# A nanobody against a DUF2007 domain

How does a binder cover a patch that is both greasy and charged? This site, on a DUF2007 domain-containing protein from Bacteroidota, mixes hydrophobic helix surfaces with acidic side chains and an adjoining loop. Burying the greasy parts risks stripping water from the polar ones.

Target: MENENWVKVFSSNQEYLVEITKSILQDEDIDAVIINKKDSAYLFGECELYVEKENALVALNLISKIESE

Starting nanobody: QVQLVESGGGLVQAGGSLRLACIASGRTSSIIVMAWFRQAPGKEREFVAAILSKSGSTYYGESVKGRFTISRDNAKNTVYLQMNRLKPEDTAVYFCAANTLDDDSDSDSGFFQFWGQGTQVTVSS

However plausible, all structures and binding effects here are computed predictions, not measurements. Numbering is sequential along each chain, not an antibody scheme. Residues belong to the binder unless marked as the target's. Each candidate is built on the running best and compared with it.

## Ser55Asp, Asn99Lys, Ser105Val, Ser109Lys

Asn99 hydrogen-bonds to the backbone of target Ile66, while the serines graze target Asp27 or Ser68. Would these mutations disrupt binding? Yes, predicted binding is weaker. No reliable pose emerges, so the cause stays open.

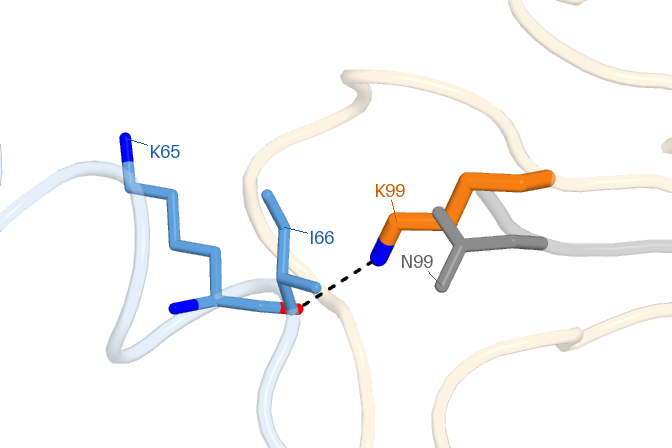
Asn99Lys near target Lys65 and Ile66, with the old side chain gray, the new one orange and target residues blue. Each close-up shows one of several predicted models, with close polar atoms joined by dashes; only those that persist from model to model count as bonds in the text.

## Leu52Val, Tyr59Arg, Ser107Lys, Phe112Ile

Leu52 rests on target Ser23. Tyr59 hydrogen-bonds to that serine and covers target Glu19 and Ile20. Ser107 and Phe112 make only glancing contact. Is this a gain, a loss or neutral? A large predicted loss. The binder has no convincing placement, and removing two aromatic rings may contribute.

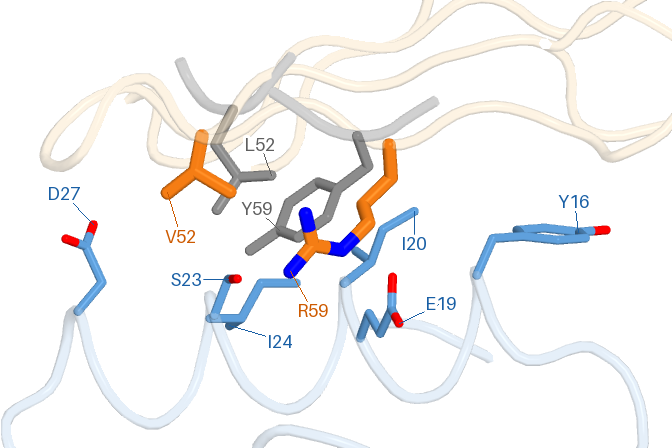
Tyr59Arg and Leu52Val near target Glu19, Ile20, Ser23 and Ile24.

## Asn99Ala, Asp102Gln, Ser105Pro, Asp106Ser

In CDR3, Asn99 bonds to the backbone of target Ile66, Asp102 has no lasting contact, and the others brush target Ser68. Do these mutations weaken binding? No, they are predicted to strengthen it, and all four are kept. Gln102 pairs backbones with target Lys65 and hydrogen-bonds to target Ser68. Shedding two negative charges may also suit this acidic target, though no mutation is isolated.

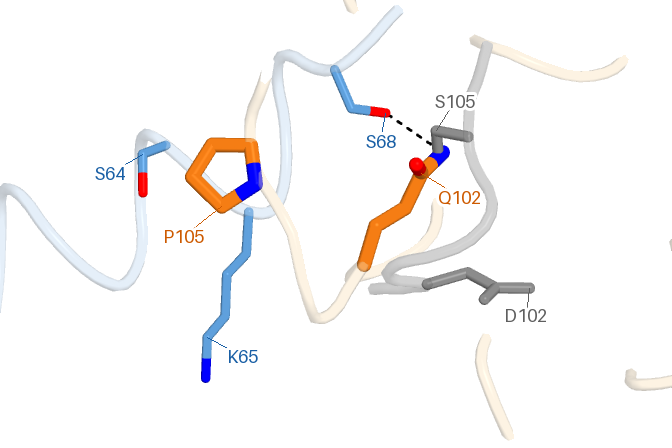
Asp102Gln and Ser105Pro near target Ser64, Lys65 and Ser68.

## Asp104Gln

Asp104 skims target Ser68. Does glutamine bring stronger binding? No, predicted binding about matches the running best, which stays. Gln104 finds no stable partner.

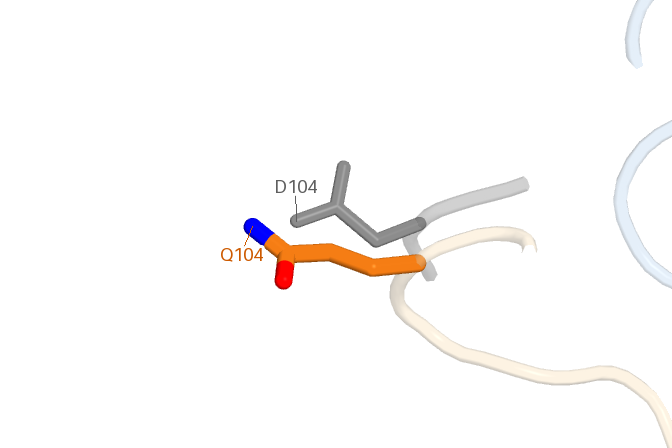
Asp104Gln, with no target residue near enough to draw.

## Leu52Phe, Tyr59Lys, Ser107Thr, Ser109Gly

Leu52 lies against target Ser23 and Ile24, Tyr59 meets target Glu19 and Ser23, and the serines skirt the target's terminal loop. Does this set hurt binding? Yes, badly in the prediction, leaving no dependable pose. Crowding at 52 or the missing ring at 59 could be responsible.

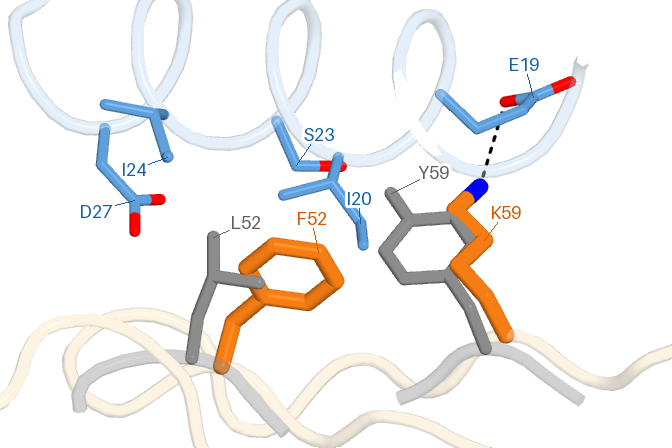
Leu52Phe and Tyr59Lys near target Glu19, Ile20, Ser23 and Ile24.

## Val33Ile, Gly110Asp, Phe111Leu

Val33 contacts target Ile20 and Ile24, Gly110 grazes target Ile66 and Ser68, and Phe111 nestles among target Leu17, Ile20 and Ile66. Is this a favourable change? No, it is predicted to be very unfavourable, and the pose is uncertain. Reshaping the hydrophobic centre while adding a nearby charge may spoil the fit.

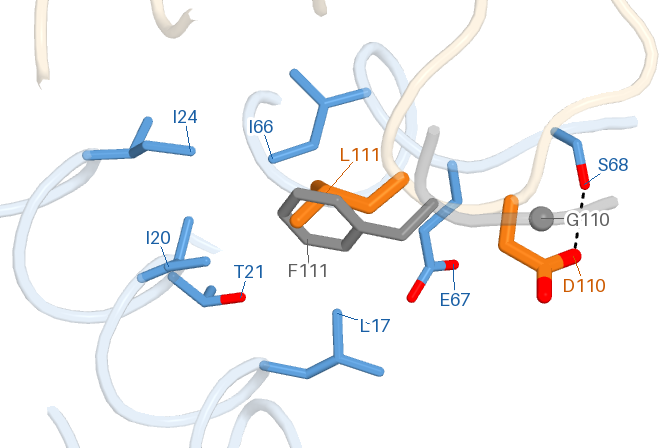
Phe111Leu and Gly110Asp near target Leu17, Ile20, Ile66 and Ser68.

## Leu52Arg

Leu52 sits against target Ser23 and Ile24. Would arginine disrupt binding? Yes, modelled binding weakens. Arg52 adds a salt bridge to target Asp27, but Lys54 loses its bond to that residue's backbone, Val33 leaves target Ile24, and Ala50 leaves target Ile20. The long side chain seems to unseat its neighbours.

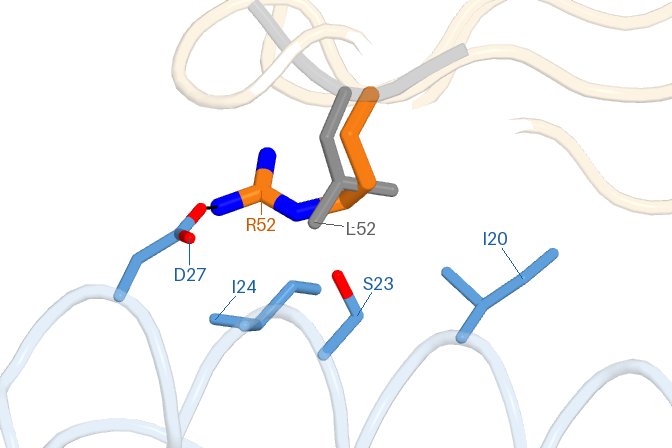
Leu52Arg near target Ile20, Ser23, Ile24 and Asp27.

## Ser106His

Ser106 has no persistent partner on the target. Is histidine a gain, a loss or neutral? Neutral in the prediction, so it is not kept. His106 only brushes target Ser68.

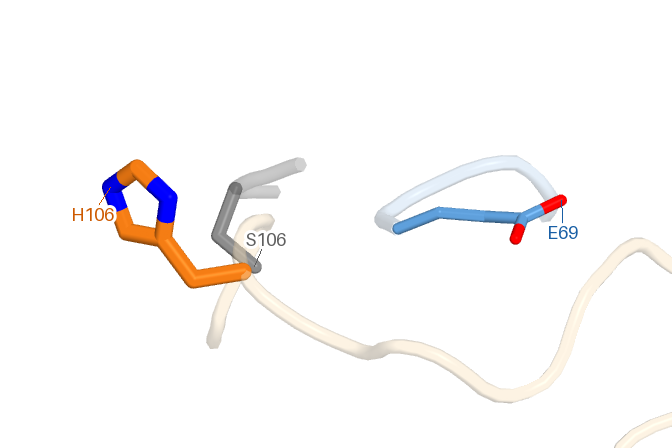
Ser106His near target Glu69.

## Leu52His, Tyr59Phe, Phe111Leu, Phe112Tyr

Leu52 and Tyr59 both meet target Ser23, the tyrosine through a hydrogen bond. Phe111 lies against target Leu17, Ile20 and Ile66, with Phe112 at the margin. Do these mutations weaken binding? Yes, the predicted drop is large. Without a trustworthy pose, none can be singled out, although Phe111Leu has now appeared in two large losses.

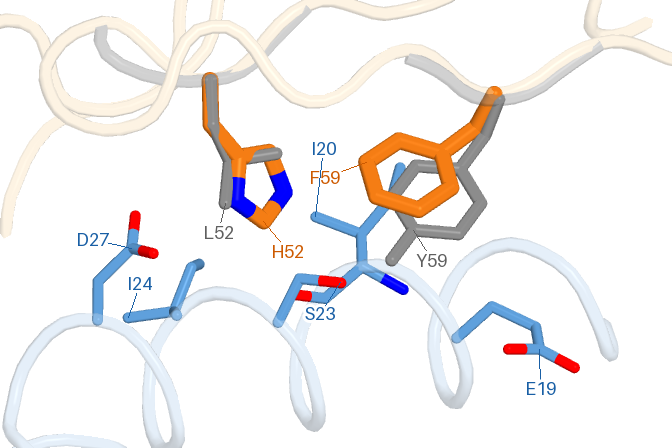
Leu52His and Tyr59Phe near target Glu19, Ser23 and Ile24, with the candidate laid onto the earlier pose.

## Phe112Ile

Phe112 only lightly touches target Tyr16, Leu17 and Ile20. Does isoleucine bring stronger binding? No, predicted binding falls sharply, and no clear pose remains. Such faint contacts do not explain this; the ring may instead brace CDR3. This mutation could also account for the earlier loss that included it.

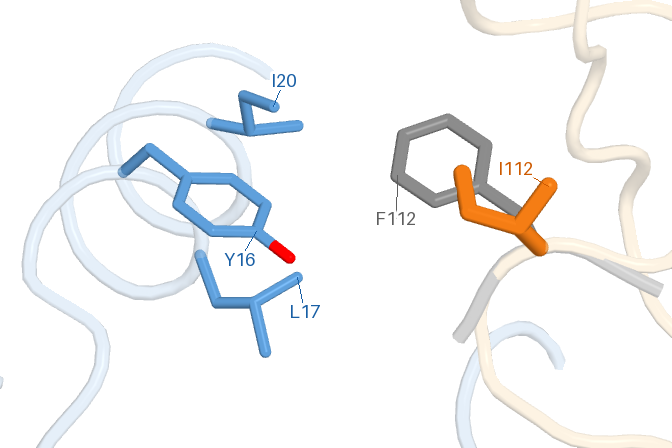
Phe112Ile near target Tyr16, Leu17 and Ile20.

## Ser106Ala

Ser106 makes no lasting target contact. Does alanine hurt binding? No, computed binding is essentially unchanged, and serine stays. Ala106 is equally unengaged, and Gln102 loses its bond to target Ser68 at no apparent cost.

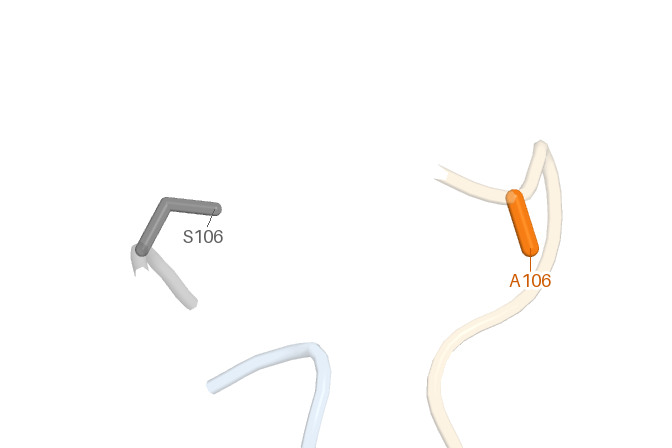
Ser106Ala, with the old binder laid onto the new pose and no target residue in range.

## Val33Leu

Val33 in CDR1 presses against target Ile20 and Ile24. Is leucine favourable here? No, the prediction is unfavourable. Leu33 retains only target Ile24, and Ala50 also loses target Ile20, despite a new bond from Ser107 to target Ser68. The larger side chain probably props the surfaces apart.

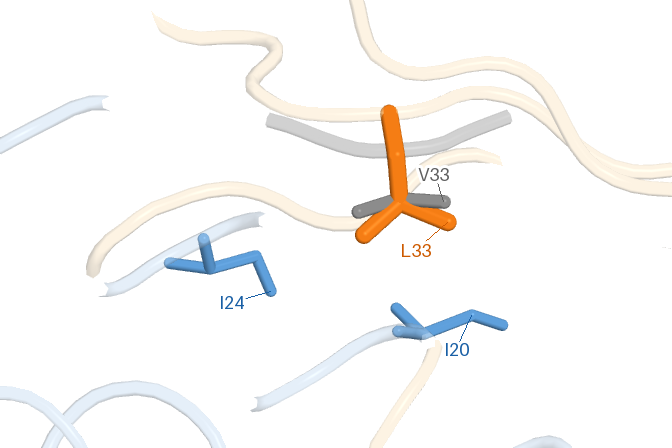
Val33Leu near target Ile20 and Ile24.

## Asp108His

Asp108 grazes target Ser68. Would histidine disrupt binding? No, it enhances predicted binding and is carried forward. His108 hydrogen-bonds to the backbone of target Ile66, leans on target Glu67 and bonds through its own backbone to target Ser68, which Gln102 releases. A polar ring likely suits this acidic neighbourhood better than a carboxylate.

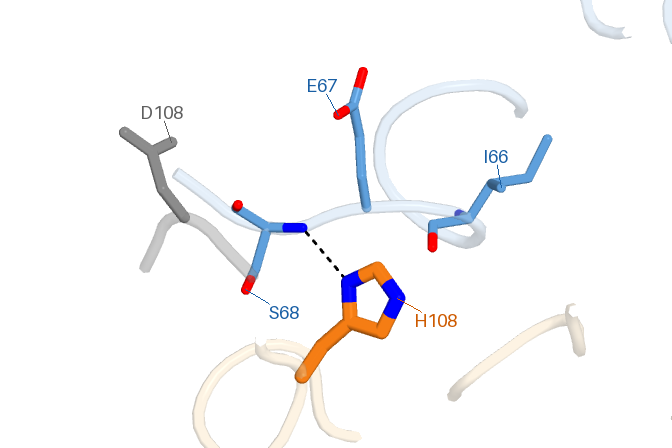
Asp108His near target Ile66, Glu67 and Ser68, with the old binder laid onto the new pose.

## Ile32Ser, Ser55Ala, Pro105Glu

Ile32 now rests on target Ile66, Ser55 hydrogen-bonds to target Asp27, and Pro105 lies against target Ser68. Is this a gain, a loss or neutral? A large predicted loss. All three contacts fade, as do those of Val33 with target Ile24 and Gln102 with target Lys65, although Gln113 gains a bond to that lysine's backbone. Lost hydrophobic cover and added negative charge are both plausible causes.

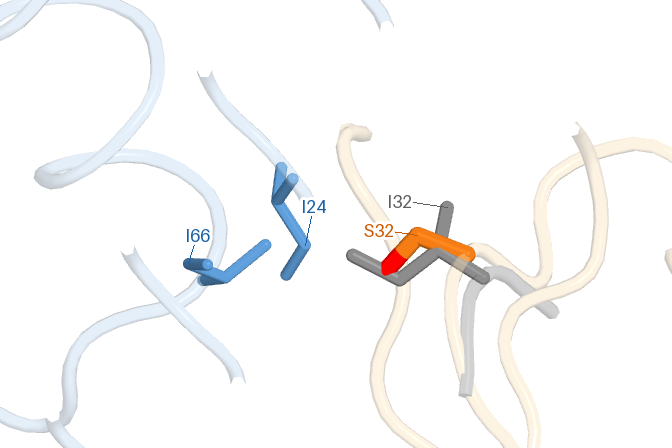
Ile32Ser near target Ile24 and Ile66.

## Asp104Gln

With His108 in place, Asp104 has no regular target contact. Does glutamine weaken binding? No, this time predicted binding strengthens, and it is kept. Gln104 merely brushes target Lys65, but Gln102 settles against that lysine, and Ser106 pairs backbones with target Ser64 and contacts target Glu67. The benefit seems indirect, through a loop arrangement that may depend on His108.

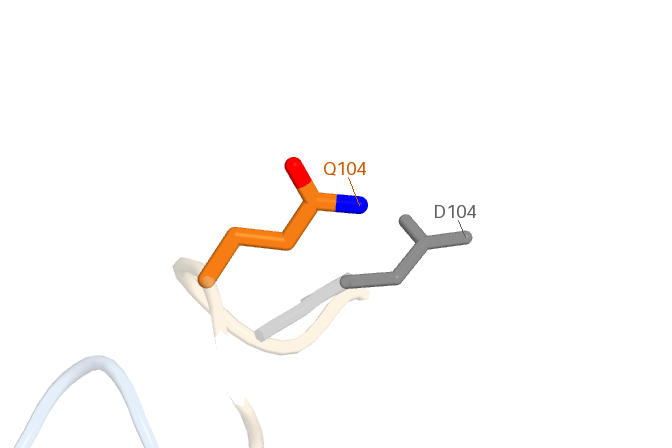
Asp104Gln, with the old binder laid onto the new pose and no target residue in range.

## Leu52Arg

Leu52 still lies against target Ser23 and Ile24. Does arginine bring stronger binding alongside the revised CDR3? No, modelled binding weakens again. Arg52 hydrogen-bonds to target Ser23 and forms a salt bridge with target Asp27, yet Val33, Ala50 and Lys54 lose the same contacts as before. The new bonds apparently cannot repay the disturbance.

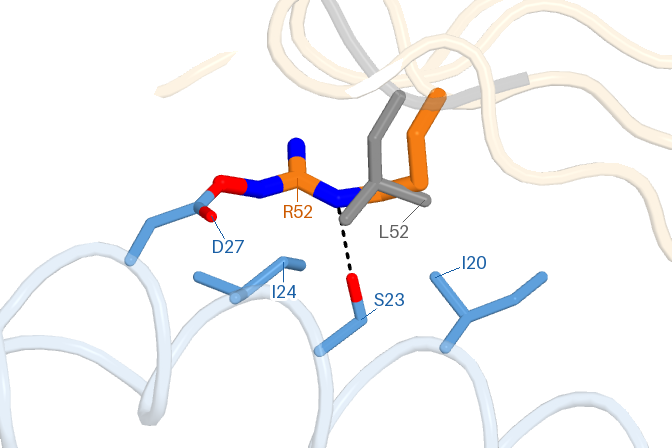
Leu52Arg near target Ser23, Ile24 and Asp27.

## Leu52Val, Ser55Gly, Ser109Lys

Leu52 contacts target Ser23 and Ile24, Ser55 bonds to target Asp27, and Ser109 skims target Glu67 and Ser68. Does this set hurt binding? No, it is predicted to help, and all three are kept. The new residues touch the target only lightly, and Val33 loses target Ile24. However, Ser57 now hydrogen-bonds to target Ser23, and Ser106 to the backbone of target Ile66. Smaller side chains may let CDR2 settle, and lysine may complement the target's charge, but their shares are unknown.

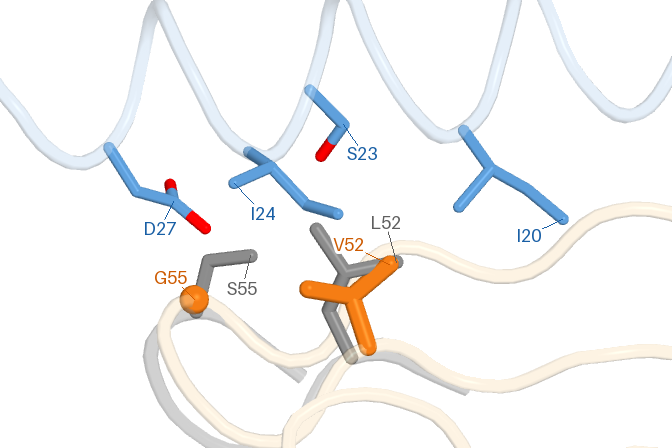
Leu52Val and Ser55Gly near target Ile20, Ser23, Ile24 and Asp27.

## Val52Ser

Val52 lightly touches target Ile20, Ser23, Ile24 and Asp27. Is serine favourable? No, predicted binding declines. Ser52 hydrogen-bonds to target Asp27, and Ile32, Val33 and Phe47 gain hydrophobic contacts. But Lys54 loses its bond to that aspartate's backbone, Ser57 its bond to target Ser23, and Tyr59 its contact with target Ile20. A nonpolar spacer may position CDR2 better.

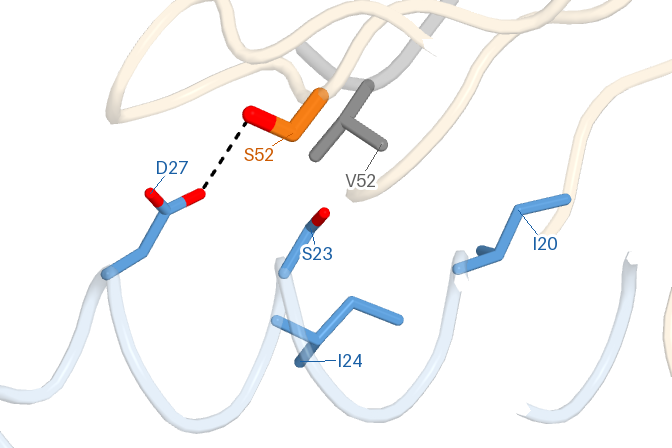
Val52Ser near target Ile20, Ser23, Ile24 and Asp27.

## Ser106Asp

Ser106 bonds to the backbones of target Ser64 and Ile66 and touches target Glu67. Would aspartate disrupt binding? No, predicted binding looks undisturbed, and the running best stays. Asp106 only grazes target Ser68, while Gln102, His108 and Phe111 each lose a contact. These losses leave the neutral result unexplained.

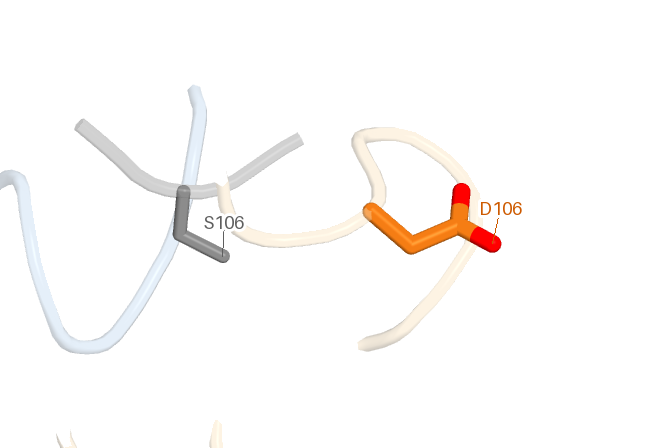
Ser106Asp, with the old binder laid onto the new pose and no target residue in range.

## What does this target want from a binder?

The overall best carries Leu52Val, Ser55Gly, Asn99Ala, Asp102Gln, Asp104Gln, Ser105Pro, Asp106Ser, Asp108His and Ser109Lys. It is predicted to bind far better than the start, with a confidently modelled interface.

Final nanobody: QVQLVESGGGLVQAGGSLRLACIASGRTSSIIVMAWFRQAPGKEREFVAAIVSKGGSTYYGESVKGRFTISRDNAKNTVYLQMNRLKPEDTAVYFCAAATLQDQPSSHKGFFQFWGQGTQVTVSS

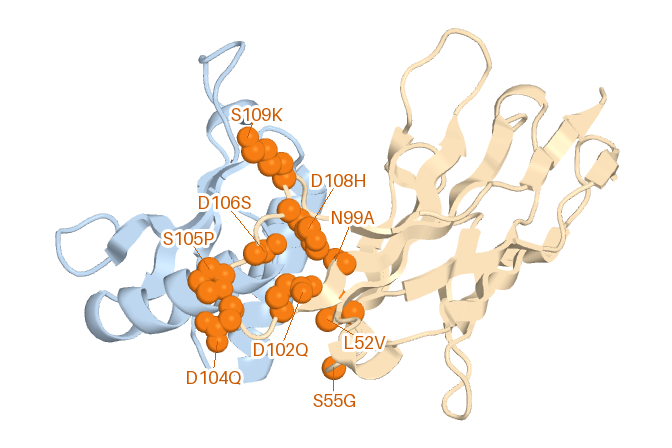
The final complex, with the target pale blue, the binder pale orange and side chains that differ from the start as orange spheres.

The predictions favour a close-fitting hydrophobic centre. Phe37 and Phe47 cover target Tyr16, while compact Val33 and Ala50 meet target Ile20, as does Tyr59. Phe111 spans target Leu17, Ile20 and Ile66, Ile32 also contacts that last isoleucine, and Leu101 lies against target Leu62 and Lys65. Phe112 appears important despite touching little.

At the rim, they favour Lys54 against target Asp27 and Glu28, Ser57 bonding to target Ser23, and a modest nonpolar residue at 52. CDR3 fares best with fewer acidic residues, with Gln104 in support and Gln102 and His108 bonding to the target's backbone. Position 106 tolerates several side chains.

The predictions discourage leucine at 33, isoleucine at 112, and arginine or serine at 52, where a new polar bond comes at the expense of neighbouring contacts.